Changing a minibinder against a DUF3291 domain-containing protein

The starting design was a 94-residue minibinder whose first two helices, with nearby loops, lay against a largely helical face of a DUF3291 domain-containing protein from Pseudopuniceibacterium antarcticum. All structures and binding outcomes here were computed, not measured.

Target: MAMPIAAIGGLRVKAGLRRPEFFFHSLRSLLQARRAEGVIAAKVFPAENMFFSLSVWDSAASMKRFAMSGAHRRAMAASARVAVVFPFHIFDCATVPTPQEALQLWQARQRERES

Starting design: NFIEDVVEAVVFAIQYMESPEELDHFADMIEEILADYASGDDEYSYKFSKGSASSSGLKELKSAFRELAKDPNSEEGIKRLYEILEEILEELKQ

This is the structural model for those sequences.
């Protein structure tokens, strides 16, 4: 059986850009993820002057199918115009992680990338 | 519940708006999200809505955003927002 997969990514709103457009794209992206085949959970939360998305999928295949979809790719391109997009961290999980748990893992991965 | 998701998102987002113009712009974008939902279509593709929100409905939405921005935890403000969104969605469905 496939292990559930979590994906967490962070965004920082670019200086001088309009905030309504950032939140518009964020809401549309959240709604897309919540409708996607194989999603277990999708949520957005603020932390450390950034906004994070956390999604959990029943399989890597489900997550990849969503990530490769035209709608998702268009949403990511739109988000990049208004925010700096940081690399996602993807990990196996037995249960849906809390935002705090996922954030700690994301931060550890970023520190690893910098070393 | 779709309307509940939208209300939650609005309450969260309006705390980051810095002017009435930003609130008005966001309200326009929320109406677009409602129109997409009413049509049953994908985001970012062409939409054919079966109806459109009246100018008074959108005006009420902008007023509700402005009031809620003053007190995002207002139960009266949140209830008003919910009711306005339901009314607009109903109009968009015909």
């Amino acid at each position: 059986m496939a292990m559930p997969i979590a994906a967490i990514g962070g965004l920082r709103v670019k200086a001088g850009l309009r905030r309504p457009e950032f939140f518009f794209h964020s809401l549309r992206s959240l709604l897309q993820a919540r409708r996607a085949e194989g999603v277990i959970a999708a949520k957005v939360f603020p932390a450390e002057n950034m906004f994070f998305s956390l999604s959990v999928w029943d399989s890597a295949a489900s997550m990849k199918r969503f990530a490769m979809s035209g709608a998702h790719r268009r949403a990511m391109a739109a988000s990049a115009r208004v925010a700096v997009v940081f690399p996602f961290h993807i990990f196996d999980c037995a249960t849906v992680p809390t935002p705090q748990e996922a954030l700690q893992l994301w931060q550890a991965r970023q520190r690893e990338r910098e070393s | 519940n779709f309307i509940e998701d939208v209300v939650e998102a609005v309450v969260f987002a309006i705390q980051y708006m810095e002017s009435p113009e930003e609130l008005d712009h966001f309200a326009d974008m929320i109406e677009e999200i409602l129109a997409d939902y009413a049509s049953g279509d994908d985001e970012y593709s062409y939409k054919f809505s079966k109806g459109s929100a009246s100018s008074s409905g959108l005006k009420e939405l902008k007023s509700a955003f402005r009031e809620l921005a003053k007190d995002p935890n207002s139960e009266e403000g949140i209830k008003r927002l919910y009711e306005i969104l339901e009314e607009i969605l109903e109009e968009l469905k015909q």

The binder's first helix presented A9, F12, A13 and Y16 to a hydrophobic surface including the target's F23, L27 and F51. Its second helix ran past the target's P20 and F24, and acidic binder residues paired with target arginines around the edges. Each variant was compared with the parent sequence, the best design up to that point.

G57L, in the binder's third helix, left predicted binding essentially unchanged. Neither glycine nor leucine made lasting contact with the target, so the added hydrophobic bulk had no partner there.

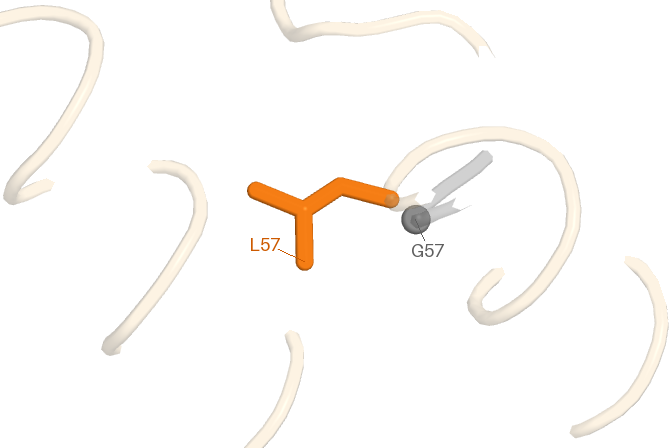
G57L, with no target residue near enough to draw; close-ups show the old side chain in gray, the new in orange and target residues in blue. Only one of the repeated predictions is pictured each time, with dashes for its possible hydrogen bonds; the discussion ignores those that don't recur across predictions.

With E32Y, in the second helix, the modelled interface held level. The glutamate had only grazed the target's F24 and R28, whereas tyrosine rested against F24. An extra aromatic contact at this margin apparently added little.

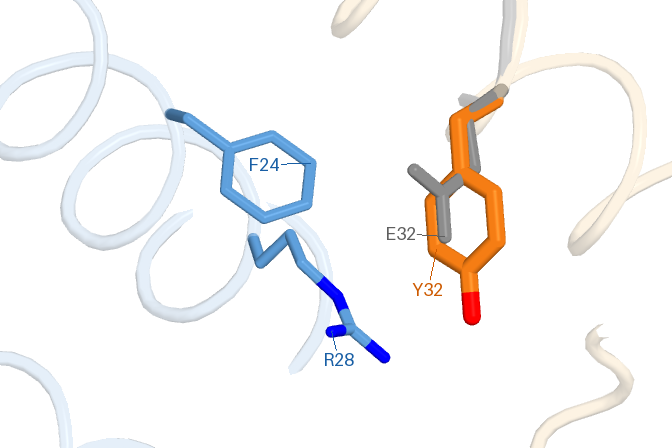
E32Y with the target's F24 and R28.

M29E, also in the second helix, was predicted to impair binding. Methionine had lain across the target's P20, E21 and F24, and the variant could not be placed reliably. A carboxylate probably suited neither the nonpolar rings nor the like charge of E21.

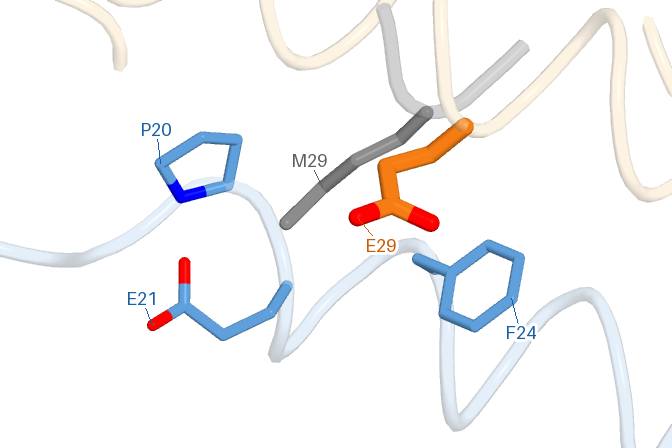
M29E with the target's P20, E21 and F24.

M17Y was predicted to weaken binding severely. From the loop after the first helix, methionine had reached the target's R19, P20 and F23. The variant's position was uncertain, but a broad, rigid ring may not have fitted where a flexible chain had.

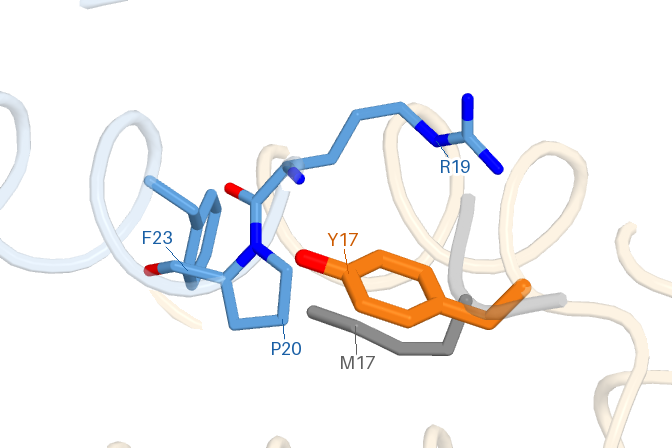
M17Y with the target's R19, P20 and F23.

The modelled interface deteriorated with M29Q. Glutamine kept the target's F24 but lost P20 and E21, and a new salt bridge between binder D42 and target R35 did not compensate. Since glutamine is neutral, losing cover over P20 seemed a likely cost in itself.

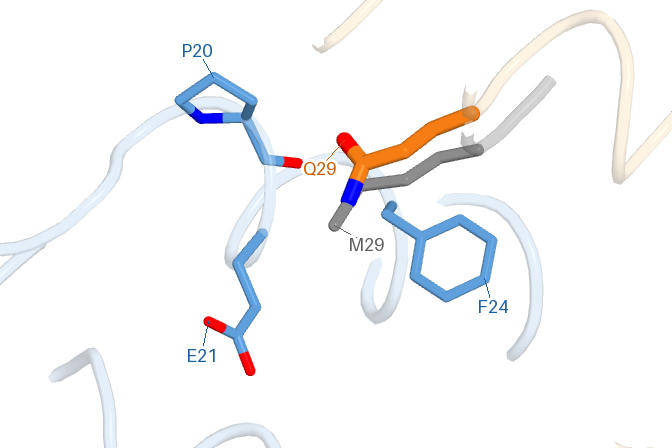
M29Q with the target's P20, E21 and F24.

Y16I, in the first helix, was predicted to impair binding. Tyrosine had leaned on the target's F23 and F51, while the isoleucine variant found no dependable placement. A shorter, branched side chain may have been unable to span both rings.

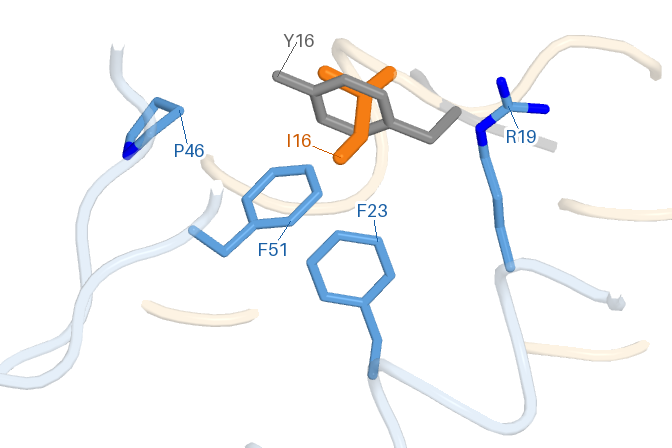
Y16I with the target's R19, F23, P46 and F51.

Y44F, in a binder loop, made little difference to predicted binding. Tyrosine had hydrogen-bonded to the target's H25 and touched that residue, R28 and A75. Phenylalanine, lacking the hydroxyl, lay against R28 and Q32, and binder Y46 also reached R28. The hydrogen bond therefore appeared dispensable.

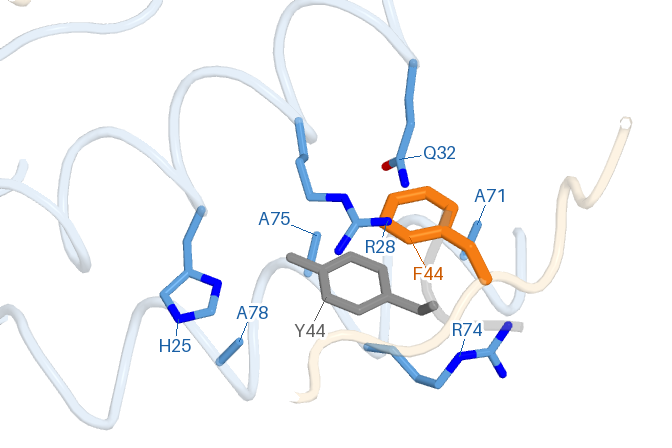
Y44F with target residues including H25, R28, Q32 and A75.

Next door, E43Y had no appreciable effect on the modelled interface. Glutamate had brushed the target's R28, A71 and R74, and tyrosine only skimmed R28 and Q32. One marginal set of contacts had replaced another.

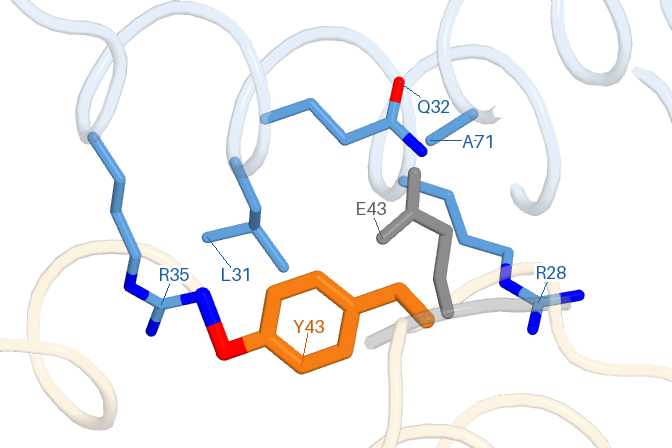
E43Y with the target's R28, L31, Q32, R35 and A71.

A13E was predicted to impair binding sharply. This first-helix alanine had sat against the target's F23, and the variant gave no trustworthy arrangement. Glutamate probably brought both excess bulk and a hard-to-bury charge into a tight hydrophobic spot.

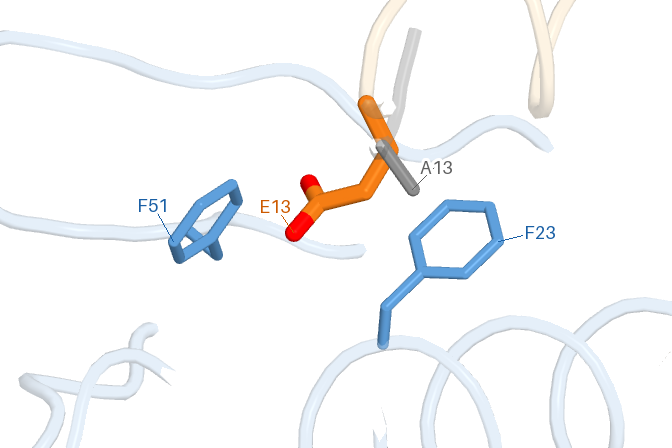
A13E with the target's F23 and F51.

Predicted binding stayed about the same with E43H. Histidine made no persistent target contact, yet giving up the glutamate's light touches on R28, A71 and R74 had no evident cost.

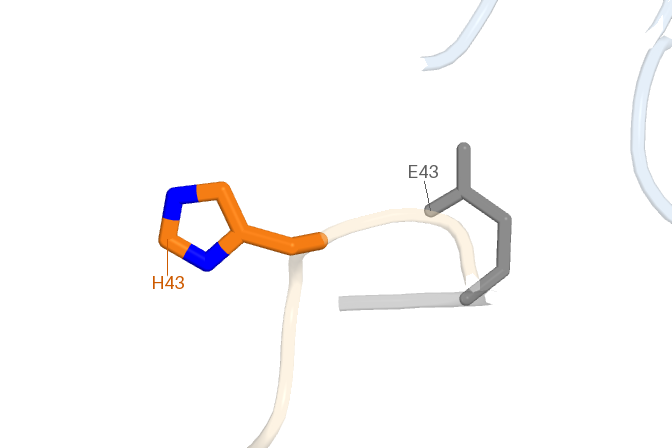
E43H, with the old binder laid onto the new pose and no target residue near enough to draw.

With Y16L, the modelled interface deteriorated. No reliable pose emerged to show what replaced tyrosine's contacts with the target's F23 and F51. Leucine and isoleucine were both hydrophobic, so the position seemed to need something more, perhaps a ring's reach and flat face.

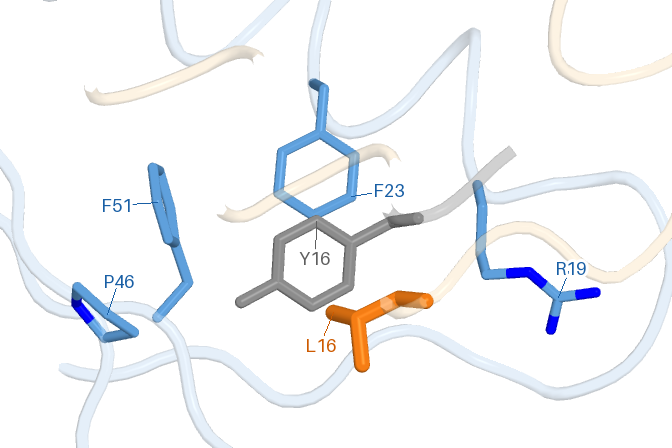
Y16L with the target's R19, F23, P46 and F51.

E22V, early in the second helix, was predicted to weaken binding greatly. Glutamate had touched the target's P20, and the variant's placement was unresolved. That contact alone hardly explained the drop, though valine's poor helix propensity or the loss of an acid near target R19 might have contributed.

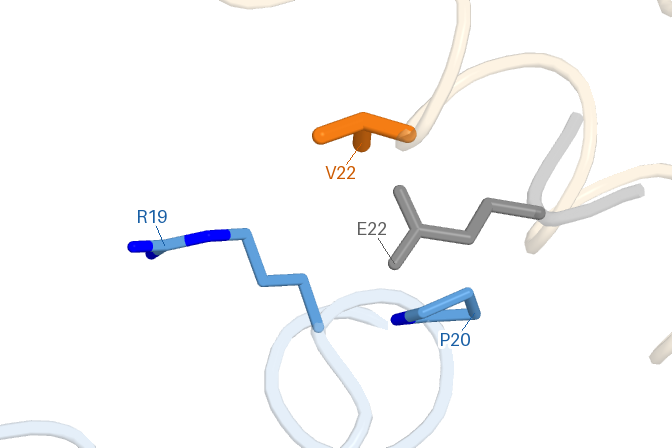
E22V, laid onto the earlier design's pose, with the target's R19 and P20.

M29L was predicted to improve binding and was carried into the parent sequence. Leucine kept methionine's contacts with the target's P20 and F24 but not E21, which gained a hydrogen bond from binder H25. A compact, less flexible side chain may have settled more readily between the two rings.

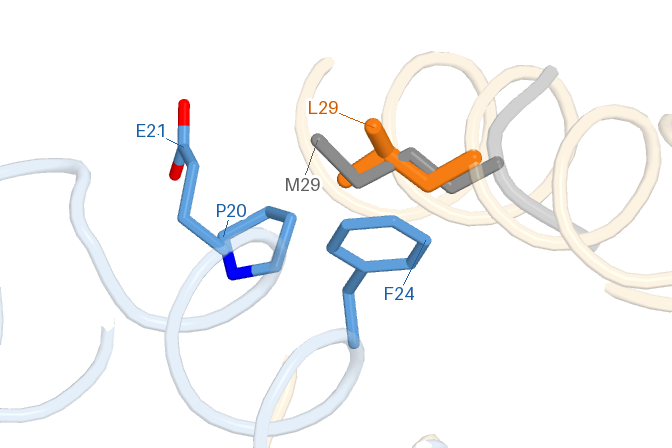
M29L with the target's P20, E21 and F24.

On this new parent sequence, the binder change H25Y left the modelled interface much as it was. Like histidine, tyrosine touched the target's P20 and hydrogen-bonded to E21, against which it also rested. Either polar ring seemed able to fill the role.

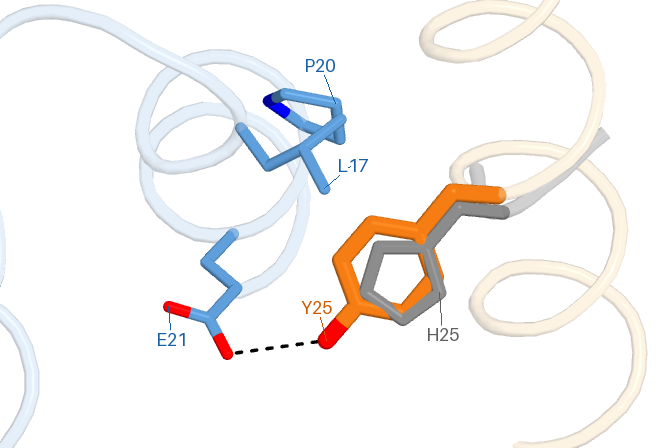
Binder H25Y with the target's L17, P20 and E21.

F12Y, in the first helix, was predicted to be neutral for binding. Both rings met the target's F23, V44, F45, P46 and F51, and binder Y16 now also touched P46. The hydroxyl was accommodated without clear benefit.

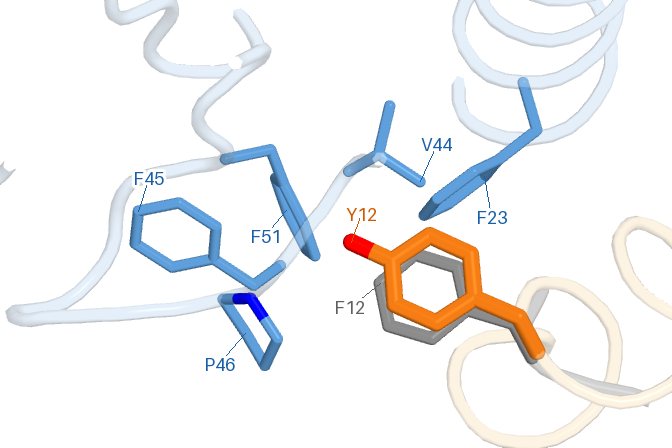
F12Y with the target's F23, V44, F45, P46 and F51.

Y16I, now alongside L29, was predicted to weaken binding. Isoleucine retained the target's F23 and a backbone hydrogen bond to R19, and lay against R19, but lost F51. Elsewhere, binder A9 reached F51, while F12 left V44 and D5 left L31. Binder D5 and E8 formed salt bridges with target K43, with E8 giving up R34. This suggested that the first helix shifted without the aromatic ring.

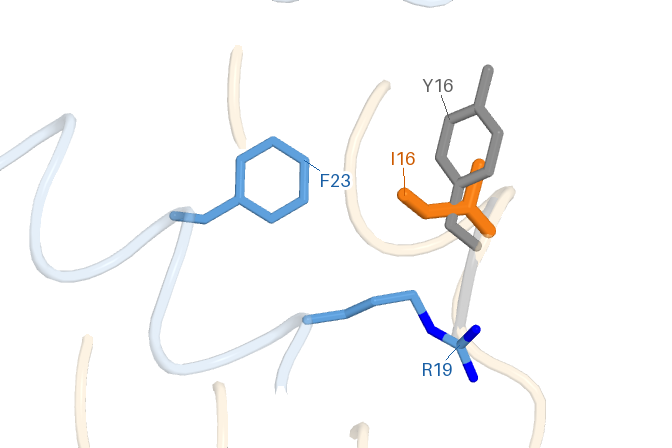
Y16I, with the old binder laid onto the new pose, beside the target's R19 and F23.

A9F was predicted to strengthen binding substantially and joined M29L in the parent sequence. From the first helix, alanine had reached only the target's L27, whereas phenylalanine spread across F23, S26, L27 and L30. The ring probably filled a vacant hydrophobic hollow, outweighing the lost contacts of binder D5 with L31 and binder F12 with F45.

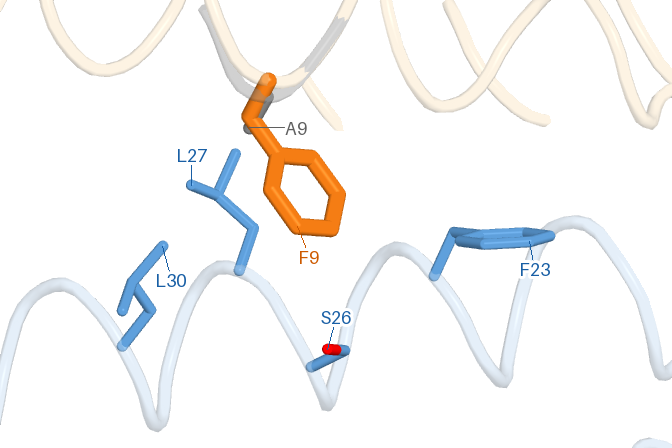
A9F with the target's F23, S26, L27 and L30.

With F9 in place, L29H barely altered predicted binding, and leucine stayed. Histidine kept the target's P20 and F24 but lost E21. Binder F12, Y16 and E32 gained contacts with F45, P46 and F24 respectively, while binder E22 no longer lay against R19 and binder H25 lost its hydrogen bond to E21. Some polarity seemed acceptable at position 29, at least in this background, provided both target rings stayed covered.

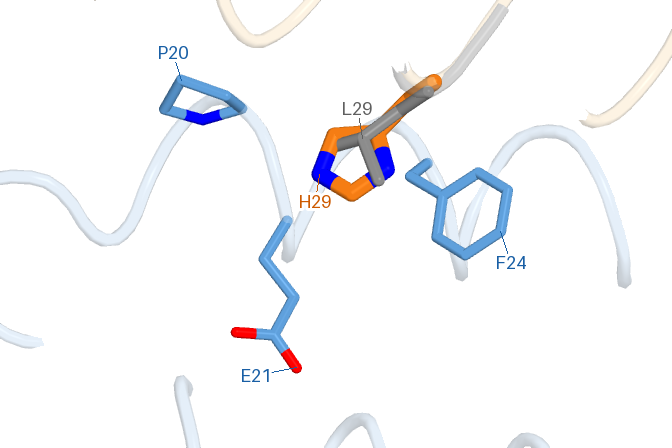
L29H with the target's P20, E21 and F24.

The modelled interface deteriorated drastically with A13W. Alanine had fitted against the target's F23, but the tryptophan variant could not be positioned with any certainty. As with glutamate, a lack of room was the likely cause.

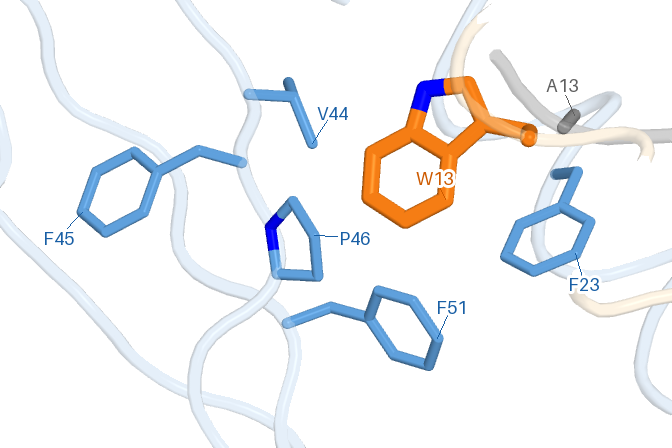
A13W with the target's F23, V44, F45, P46 and F51.

The best design overall carried M29L and A9F. It was predicted to bind far better than the starting design, and its interface was modelled with confidence.

Final design: NFIEDVVEFVVFAIQYMESPEELDHFADLIEEILADYASGDDEYSYKFSKGSASSSGLKELKSAFRELAKDPNSEEGIKRLYEILEEILEELKQ

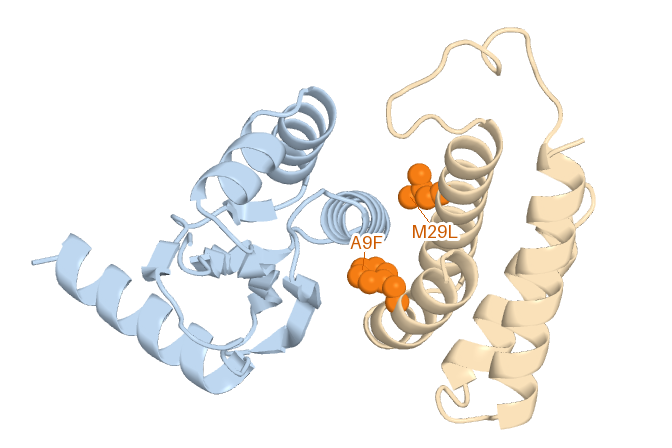
The final complex, with the target in pale blue, the binder in pale orange and the side chains changed from the start as orange spheres.

Against this target, the predictions favored close hydrophobic packing around its F23, with side chains sized to each spot. On the binder, that meant phenylalanine at 9 reaching toward the target's L27 and L30, phenylalanine or tyrosine at 12, a small alanine at 13, tyrosine at 16 spanning the target's F23 and F51, and a flexible methionine at 17. Along the second helix, they favored glutamate at 22 beside the target's R19, histidine or tyrosine at 25, and leucine at 29 covering the target's P20 and F24, with histidine a comparable alternative.

They disfavored bulk or charge at 13, branched aliphatic residues at 16, tyrosine at 17, valine at 22, and glutamate or glutamine at 29. The changes tried at the outlying binder positions 32, 43, 44 and 57 made little predicted difference.